# Side-chain swaps in a minibinder against a Nostoc linckia head-tail adaptor protein

The target, a head-tail adaptor protein from Nostoc linckia: MGEPFTFQPVNGQAGSKYGIFRDAYTGVDTDGVSIATVEPTIGVRLSDFSQAPRRMDICIIRGVTYRVLRSEPDGDGGSMLYLEKTGVS

The starting design, a 73-residue minibinder: NQHQQNRIKIKMYKKWNRTDKKQMKLVKKRLKKAKKKGDKKQQRKLRKLLKRLQQEYKYNQRQIKLLQQALQQ

This is the structural model for those sequences.
Amino acid sequence: MGEPFTFQPVNGQAGSKYGIFRDAYTGVDTDGVSIATVEPTIGVRLSDFSQAPRRMDICIIRGVTYRVLRSEPDGDGGSMLYLEKTGVS
Amino acid sequence: NQHQQNRIKIKMYKKWNRTDKKQMKLVKKRLKKAKKKGDKKQQRKLRKLLKRLQQEYKYNQRQIKLLQQALQQ
């Protein structure tokens, strides 16, 4: 399901997982003010995880390190993970 | 199973489209302000941004359609 990434839970071993990633997007006007923003997210299947991903878990996607801000389960076995780029690549 | 994966993917694309629609509303609001000011440089930039969001929205809609068709098999 989707592309591979490294998942590093706070309490557990890192491993390879699969998800559908949407990168962040920021539009800026002529004054440098943000006018449209989309935070990075990755959609996952929860059954692929021994423990559901949660805040502070780490995702390394396309070589970029992200921290999970929150998880939004969809009620059908999937979850949208909302991410922030950590600044360590 | 493949049907579960497809249902999960559909929900993800739908959620992304809700976000894109919200962003398009904000860009359209800014575009109206730029038109009132006569700021043609800002208008051009905002129209380009709106087109990019519309293209992403159309791509997501196409993915939803393909996934829904796959669920009917």
């Amino acid at each position: 399901m989707g592309e591979p990434f490294t998942f590093q839970p706070v309490n557990g071993q890192a491993g390879s997982k699969y998800g559908i990633f949407r990168d962040a997007y920021t539009g800026v006007d002529t004054d440098g003010v943000s006018i449209a923003t989309v935070e990075p997210t990755i959609g996952v299947r929860l059954s692929d995880f021994s423990q559901a991903p949660r805040r502070m878990d780490i995702c390394i996607i396309r070589g970029v390190t992200y921290r999970v801000l929150r998880s939004e389960p969809d009620g059908d076995g999937g979850s949208m993970l909302y991410l922030e780029k950590t600044g360590v690549s | 199973n493949q049907h579960q994966q497809n249902r999960i993917k559909i929900k993800m694309y739908k959620k992304w489209n809700r976000t894109d629609k919200k962003q398009m509303k904000l860009v359209k609001k800014r575009l109206k302000k730029a038109k009132k000011k006569g700021d043609k440089k800002q208008q051009r930039k905002l129209r380009k941004l709106l087109k990019r969001l519309q293209q992403e929205y159309k791509y997501n809609q196409r993915q939803i359609k393909l996934l829904q068709q796959a669920l009917q098999q």

The site lay across the target's strands and adjoining loops. Binder helix 1 laid M12 and W16 on a patch around target I20, G43 and M80, bordered by the target's charged R22, R45, E72, D74 and D76. Helix 2 leaned on target Y25 and I35.

All structures and effects on binding here were computed, and none was measured. Each trial was compared with the parent sequence, meaning the best design up to that point. Swaps always refer to binder residues.

Trial 1. K15→F had a strongly unfavorable predicted effect on binding. The lysine had formed a salt bridge with target E72, and with phenylalanine the binder could not be placed reliably. A rigid ring may have fitted this charged edge poorly, but there were no trustworthy new contacts to check that against.

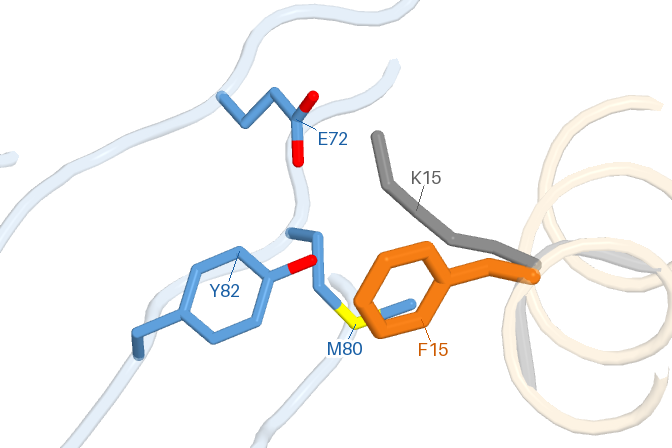
K15→F laid onto the parent's pose, with the old side chain gray, the new one orange, and target E72, M80 and Y82 blue. Throughout, dashed lines are the polar contacts of just the one model drawn; the text follows the consensus of the predictions, so the two can differ.

Trial 2. The variant with I8→F, K9→N, L46→M and E56→R was predicted to reduce affinity. The pose shifted, and F8 lay against target G43, V44 and R45, away from G77 and G78. N9 and M46 kept the old partners. R56 put a positive charge beside target R22, where glutamate had made a salt bridge. That repulsion was a plausible cost, though it was not tested separately.

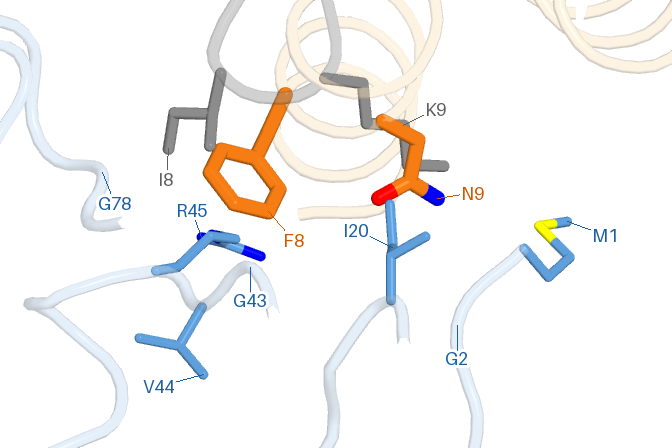
I8→F and K9→N with target M1, I20, G43, V44 and R45.

Trial 3. Q5→V, I8→V, L26→I and R30→L registered as probably making little difference to predicted affinity. V5 still touched target R45, while the smaller V8 kept only target G78. The salt bridge from position 30 to target D29 disappeared, but I26 and L30 both reached target V28. Gains and losses may have cancelled, and the parent sequence stayed.

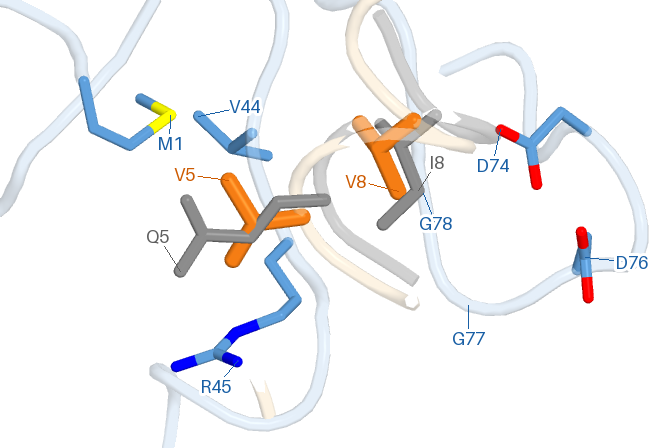
I8→V and Q5→V with target M1, R45, G77 and G78.

Trial 4. With Q5→E, I8→P, K15→I and Q23→L, binding was expected to be severely compromised. The original residues had gripped a long stretch of the target, including R45, G78, E72 and the T37 backbone, and no dependable pose emerged without them. Proline tends to disrupt a helix, which made P8 a suspect, but any of the four could have contributed.

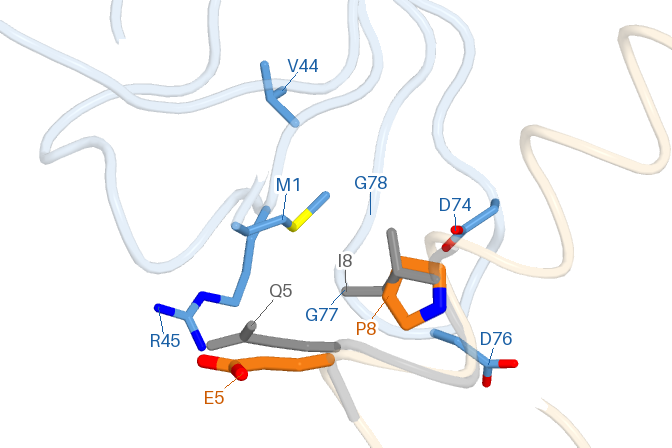
I8→P and Q5→E laid onto the parent's pose, near target R45, D76, G77 and G78.

Trial 5. The model suggested that K15→E left affinity about where it was. The bridge to target E72 gave way to packing on target M80, and binder Q23 found new partners. Since charge reversal was tolerated, losing the bridge could hardly explain trial 1 alone. More likely, position 15 suited a flexible chain with a polar tip. The swap was not kept.

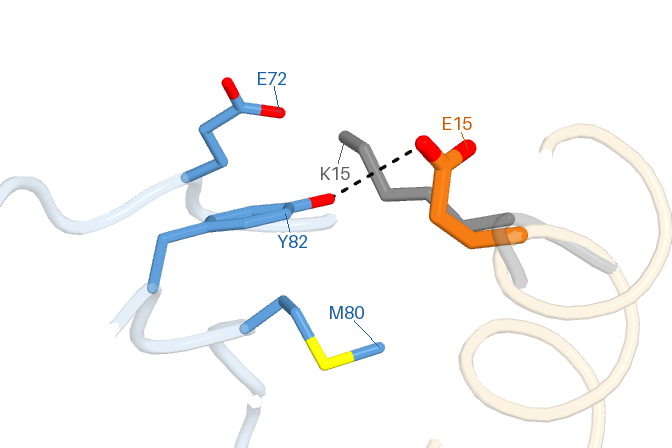
K15→E with target E72, M80 and Y82.

Trial 6. For N60→D, the computed effect on binding was unfavorable. The asparagine had no consistent partner, and the aspartate only grazed target R22. Elsewhere, binder Q23 lost its hydrogen bond to the target T37 backbone, and binder R30 its bridge to target D29. The local contacts did not explain the result.

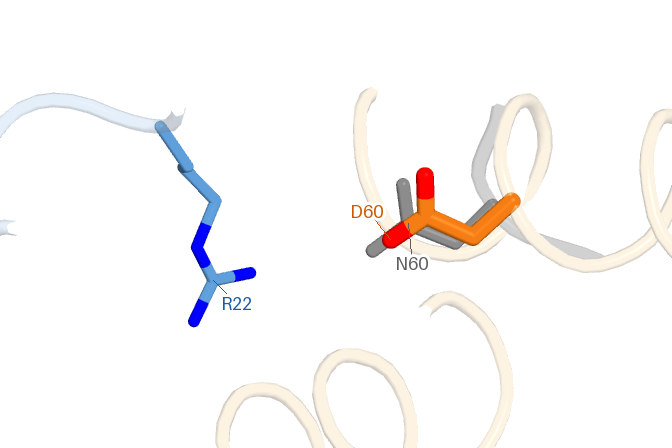
N60→D with target R22.

Trial 7. In the modelled complex, combining M12→L, W16→Y, K36→G and R52→K was an affinity-reducing change. M12 and W16 had covered target I20 and M80, with W16 also hydrogen-bonded to target T41, and R52 had rested on target Y25. The variant's placement was uncertain. Poorer coverage of the patch or a helix loosened by glycine could each have been responsible.

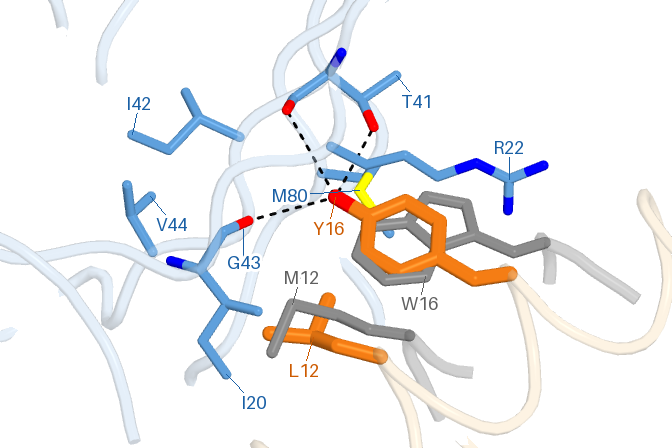
W16→Y and M12→L with target I20, R22, T41, G43 and M80.

Trial 8. E56→Y was flagged as a predicted affinity gain. Position 56 traded its salt bridge with target R22 for packing against target Y25. Binder Q23 also picked up target Y25 and V38, while binder R52 left Y25. Ring-on-ring contact was apparently worth more than the bridge, perhaps because binder D20 already paired with R22. This variant became the parent sequence.

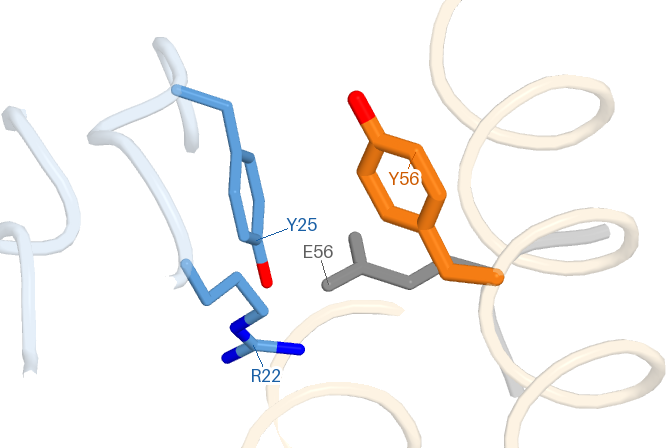
E56→Y with target R22 and Y25.

Trial 9. With R7→N and Y56→V, predicted binding was badly compromised. In the parent sequence, R7 had formed a salt bridge with target D76 and Y56 had lain against target Y25. Neither replacement held a contact, presumably because both were too short. The two losses could not be weighed separately.

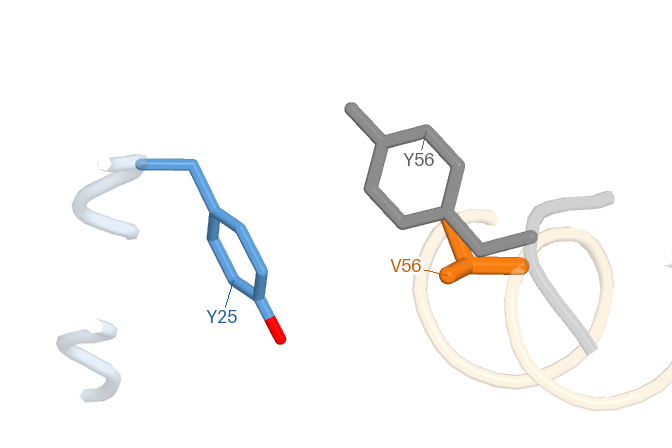
Y56→V with target Y25.

Trial 10. The model suggested that M12→F with Q42→R left affinity higher than before. F12 gave up target I20 but added G78 and S79, while keeping M1, G43, V44 and M80. Glycines leave backbone exposed, offering a good seat for a flat ring. Position 42 had no stable contact before or after, so F12 was the likelier contributor, although it was not isolated. Both swaps were carried forward.

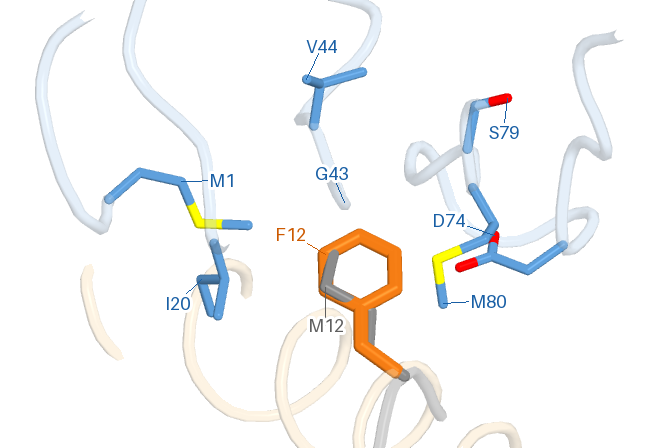
M12→F with target I20, G43, V44, S79 and M80.

Trial 11. I8→V, K9→L, D20→E and L26→F together were computed to be highly unfavorable for binding. No reliable pose was found. In the parent sequence, I8 and K9 had sat around target M1, L26 had touched target V28 and T30, and D20 had bonded to both target R22 and Y25. A longer acid might have upset that double contact, or F26 might have crowded its neighbors, but the cause remained open.

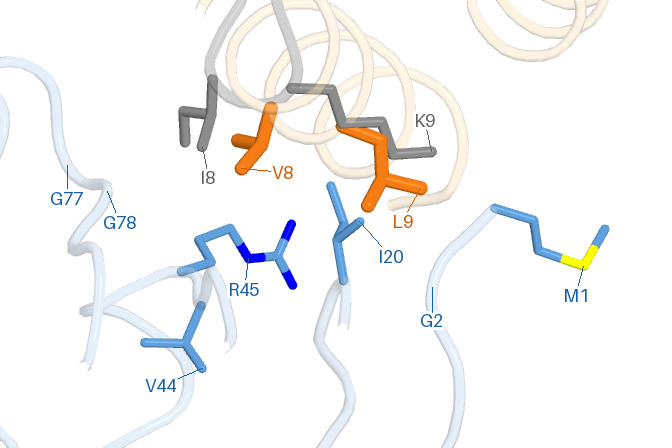
I8→V and K9→L with target M1, I20, R45, G77 and G78.

Trial 12. The variant carrying I8→S, V27→L, R30→V and L53→I was predicted to enhance affinity. Position 8 exchanged packing on target M1, R45, G77 and G78 for a hydrogen bond to target D74, and binder K11 gained one to that residue's backbone. L27 stayed on target V28 and I53 on target Y25, while position 30 moved from target V33 to G32. A small hydroxyl side chain may have suited the acidic loop, but the gain belonged to all four swaps, which entered the parent sequence together.

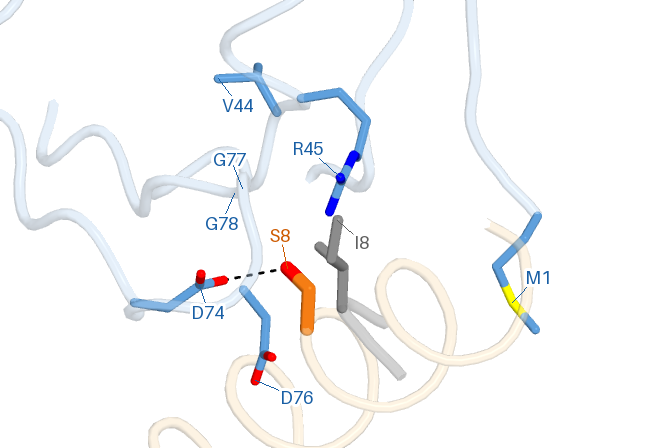
I8→S with target M1, R45, D74, G77 and G78.

Trial 13. With K11→R and W16→F, binding was expected to be much weaker. R11 reproduced the lysine's contacts with target D74 and D76. F16 still covered target I20, R22 and M80, but lacking the indole NH, it made no hydrogen bond to target T41. That pointed to the tryptophan as the larger loss, without clearing the arginine.

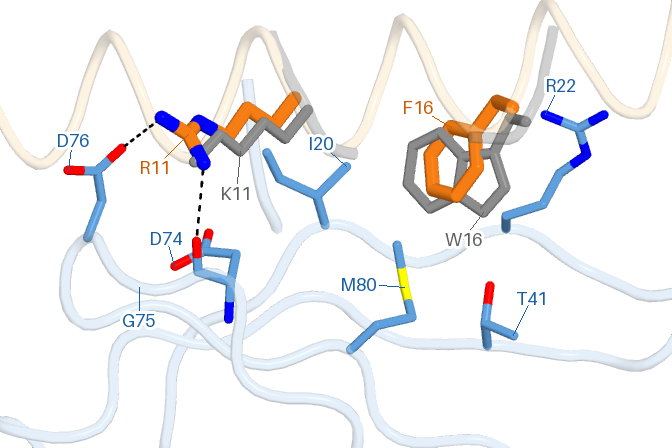
W16→F and K11→R with target I20, R22, T41, D74, D76 and M80.

Trial 14. Q23→A was flagged as a predicted affinity loss. Glutamine had lain across target Y25, G27 and V38 and hydrogen-bonded to the backbone of V28, whereas alanine reached only Y25. Binder L27 and V30 also slipped off target V28 and G32. The long amide seemed to hold this stretch of the target against the helix.

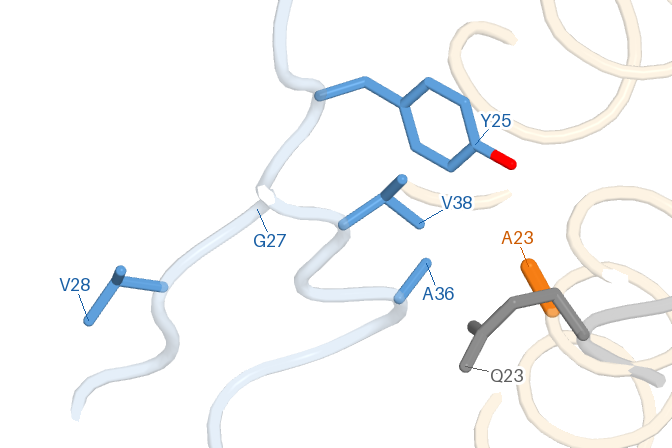
Q23→A with target Y25, G27, V28, A36 and V38.

Trial 15. According to the model, K45→R left affinity essentially unchanged. Neither side chain made a lasting contact with the target, and the charge was conserved, so there was little to gain or lose. The parent sequence was retained.

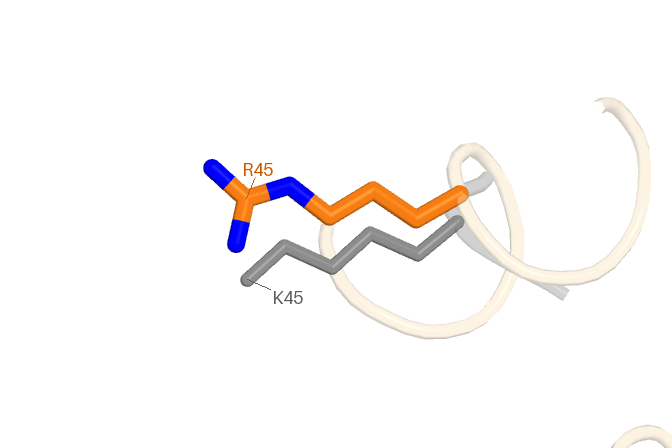
K45→R, with no target residue near enough to draw.

Trial 16. For S8→M with Q23→A, the predicted effect on binding was strongly unfavorable. A23 again kept only target Y25. M8 recovered the packing that isoleucine once had on target M1, R45, G77 and G78, but lost the hydrogen bond to target D74. The pair fared worse than Q23→A alone, suggesting that methionine added a cost despite touching more of the target.

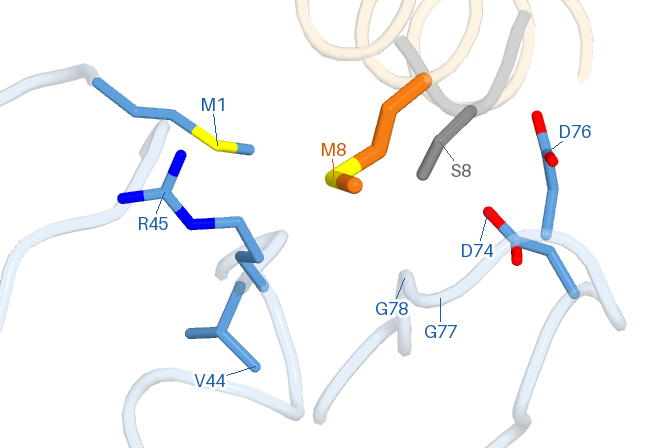
S8→M with target M1, R45, D74, G77 and G78.

The best design came from trial 12 and was predicted to bind far better than the start. It carried I8→S, M12→F, V27→L, R30→V, Q42→R, L53→I and E56→Y, and its interface was modelled with confidence.

The final sequence: NQHQQNRSKIKFYKKWNRTDKKQMKLLKKVLKKAKKKGDKKRQRKLRKLLKRIQQYYKYNQRQIKLLQQALQQ

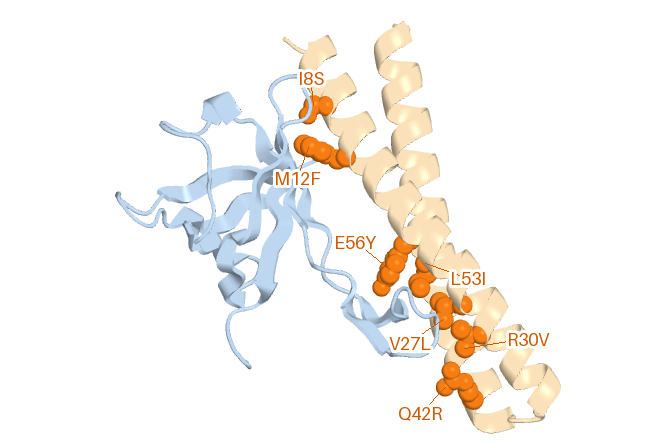
The final complex, with the target pale blue, the binder pale orange, and side chains that differ from the start as orange spheres.

Against this target, the predictions favored an aromatic center on binder helix 1: F12 over target G43, G78 and M80, and W16 combining packing with a hydrogen bond to target T41. Polar residues flanked it, with basic R7 and K11 and small S8 facing target D74 and D76, and D20 engaging target R22 and Y25. Farther along, aliphatic L26, L27 and V30 met target V28 and G32. The clearest evidence, from single swaps, favored a long amide at 23 reaching the target V28 backbone, tyrosine at 56 against target Y25, and a flexible residue of either charge at 15.

The predictions argued against phenylalanine at binder position 15, alanine at 23, aspartate at 60 and probably methionine at 8. With less certainty, because the swaps came in groups, they also disfavored proline within helix 1, smaller rings at 16, shorter side chains at 7 and 56, and a positive charge beside target R22.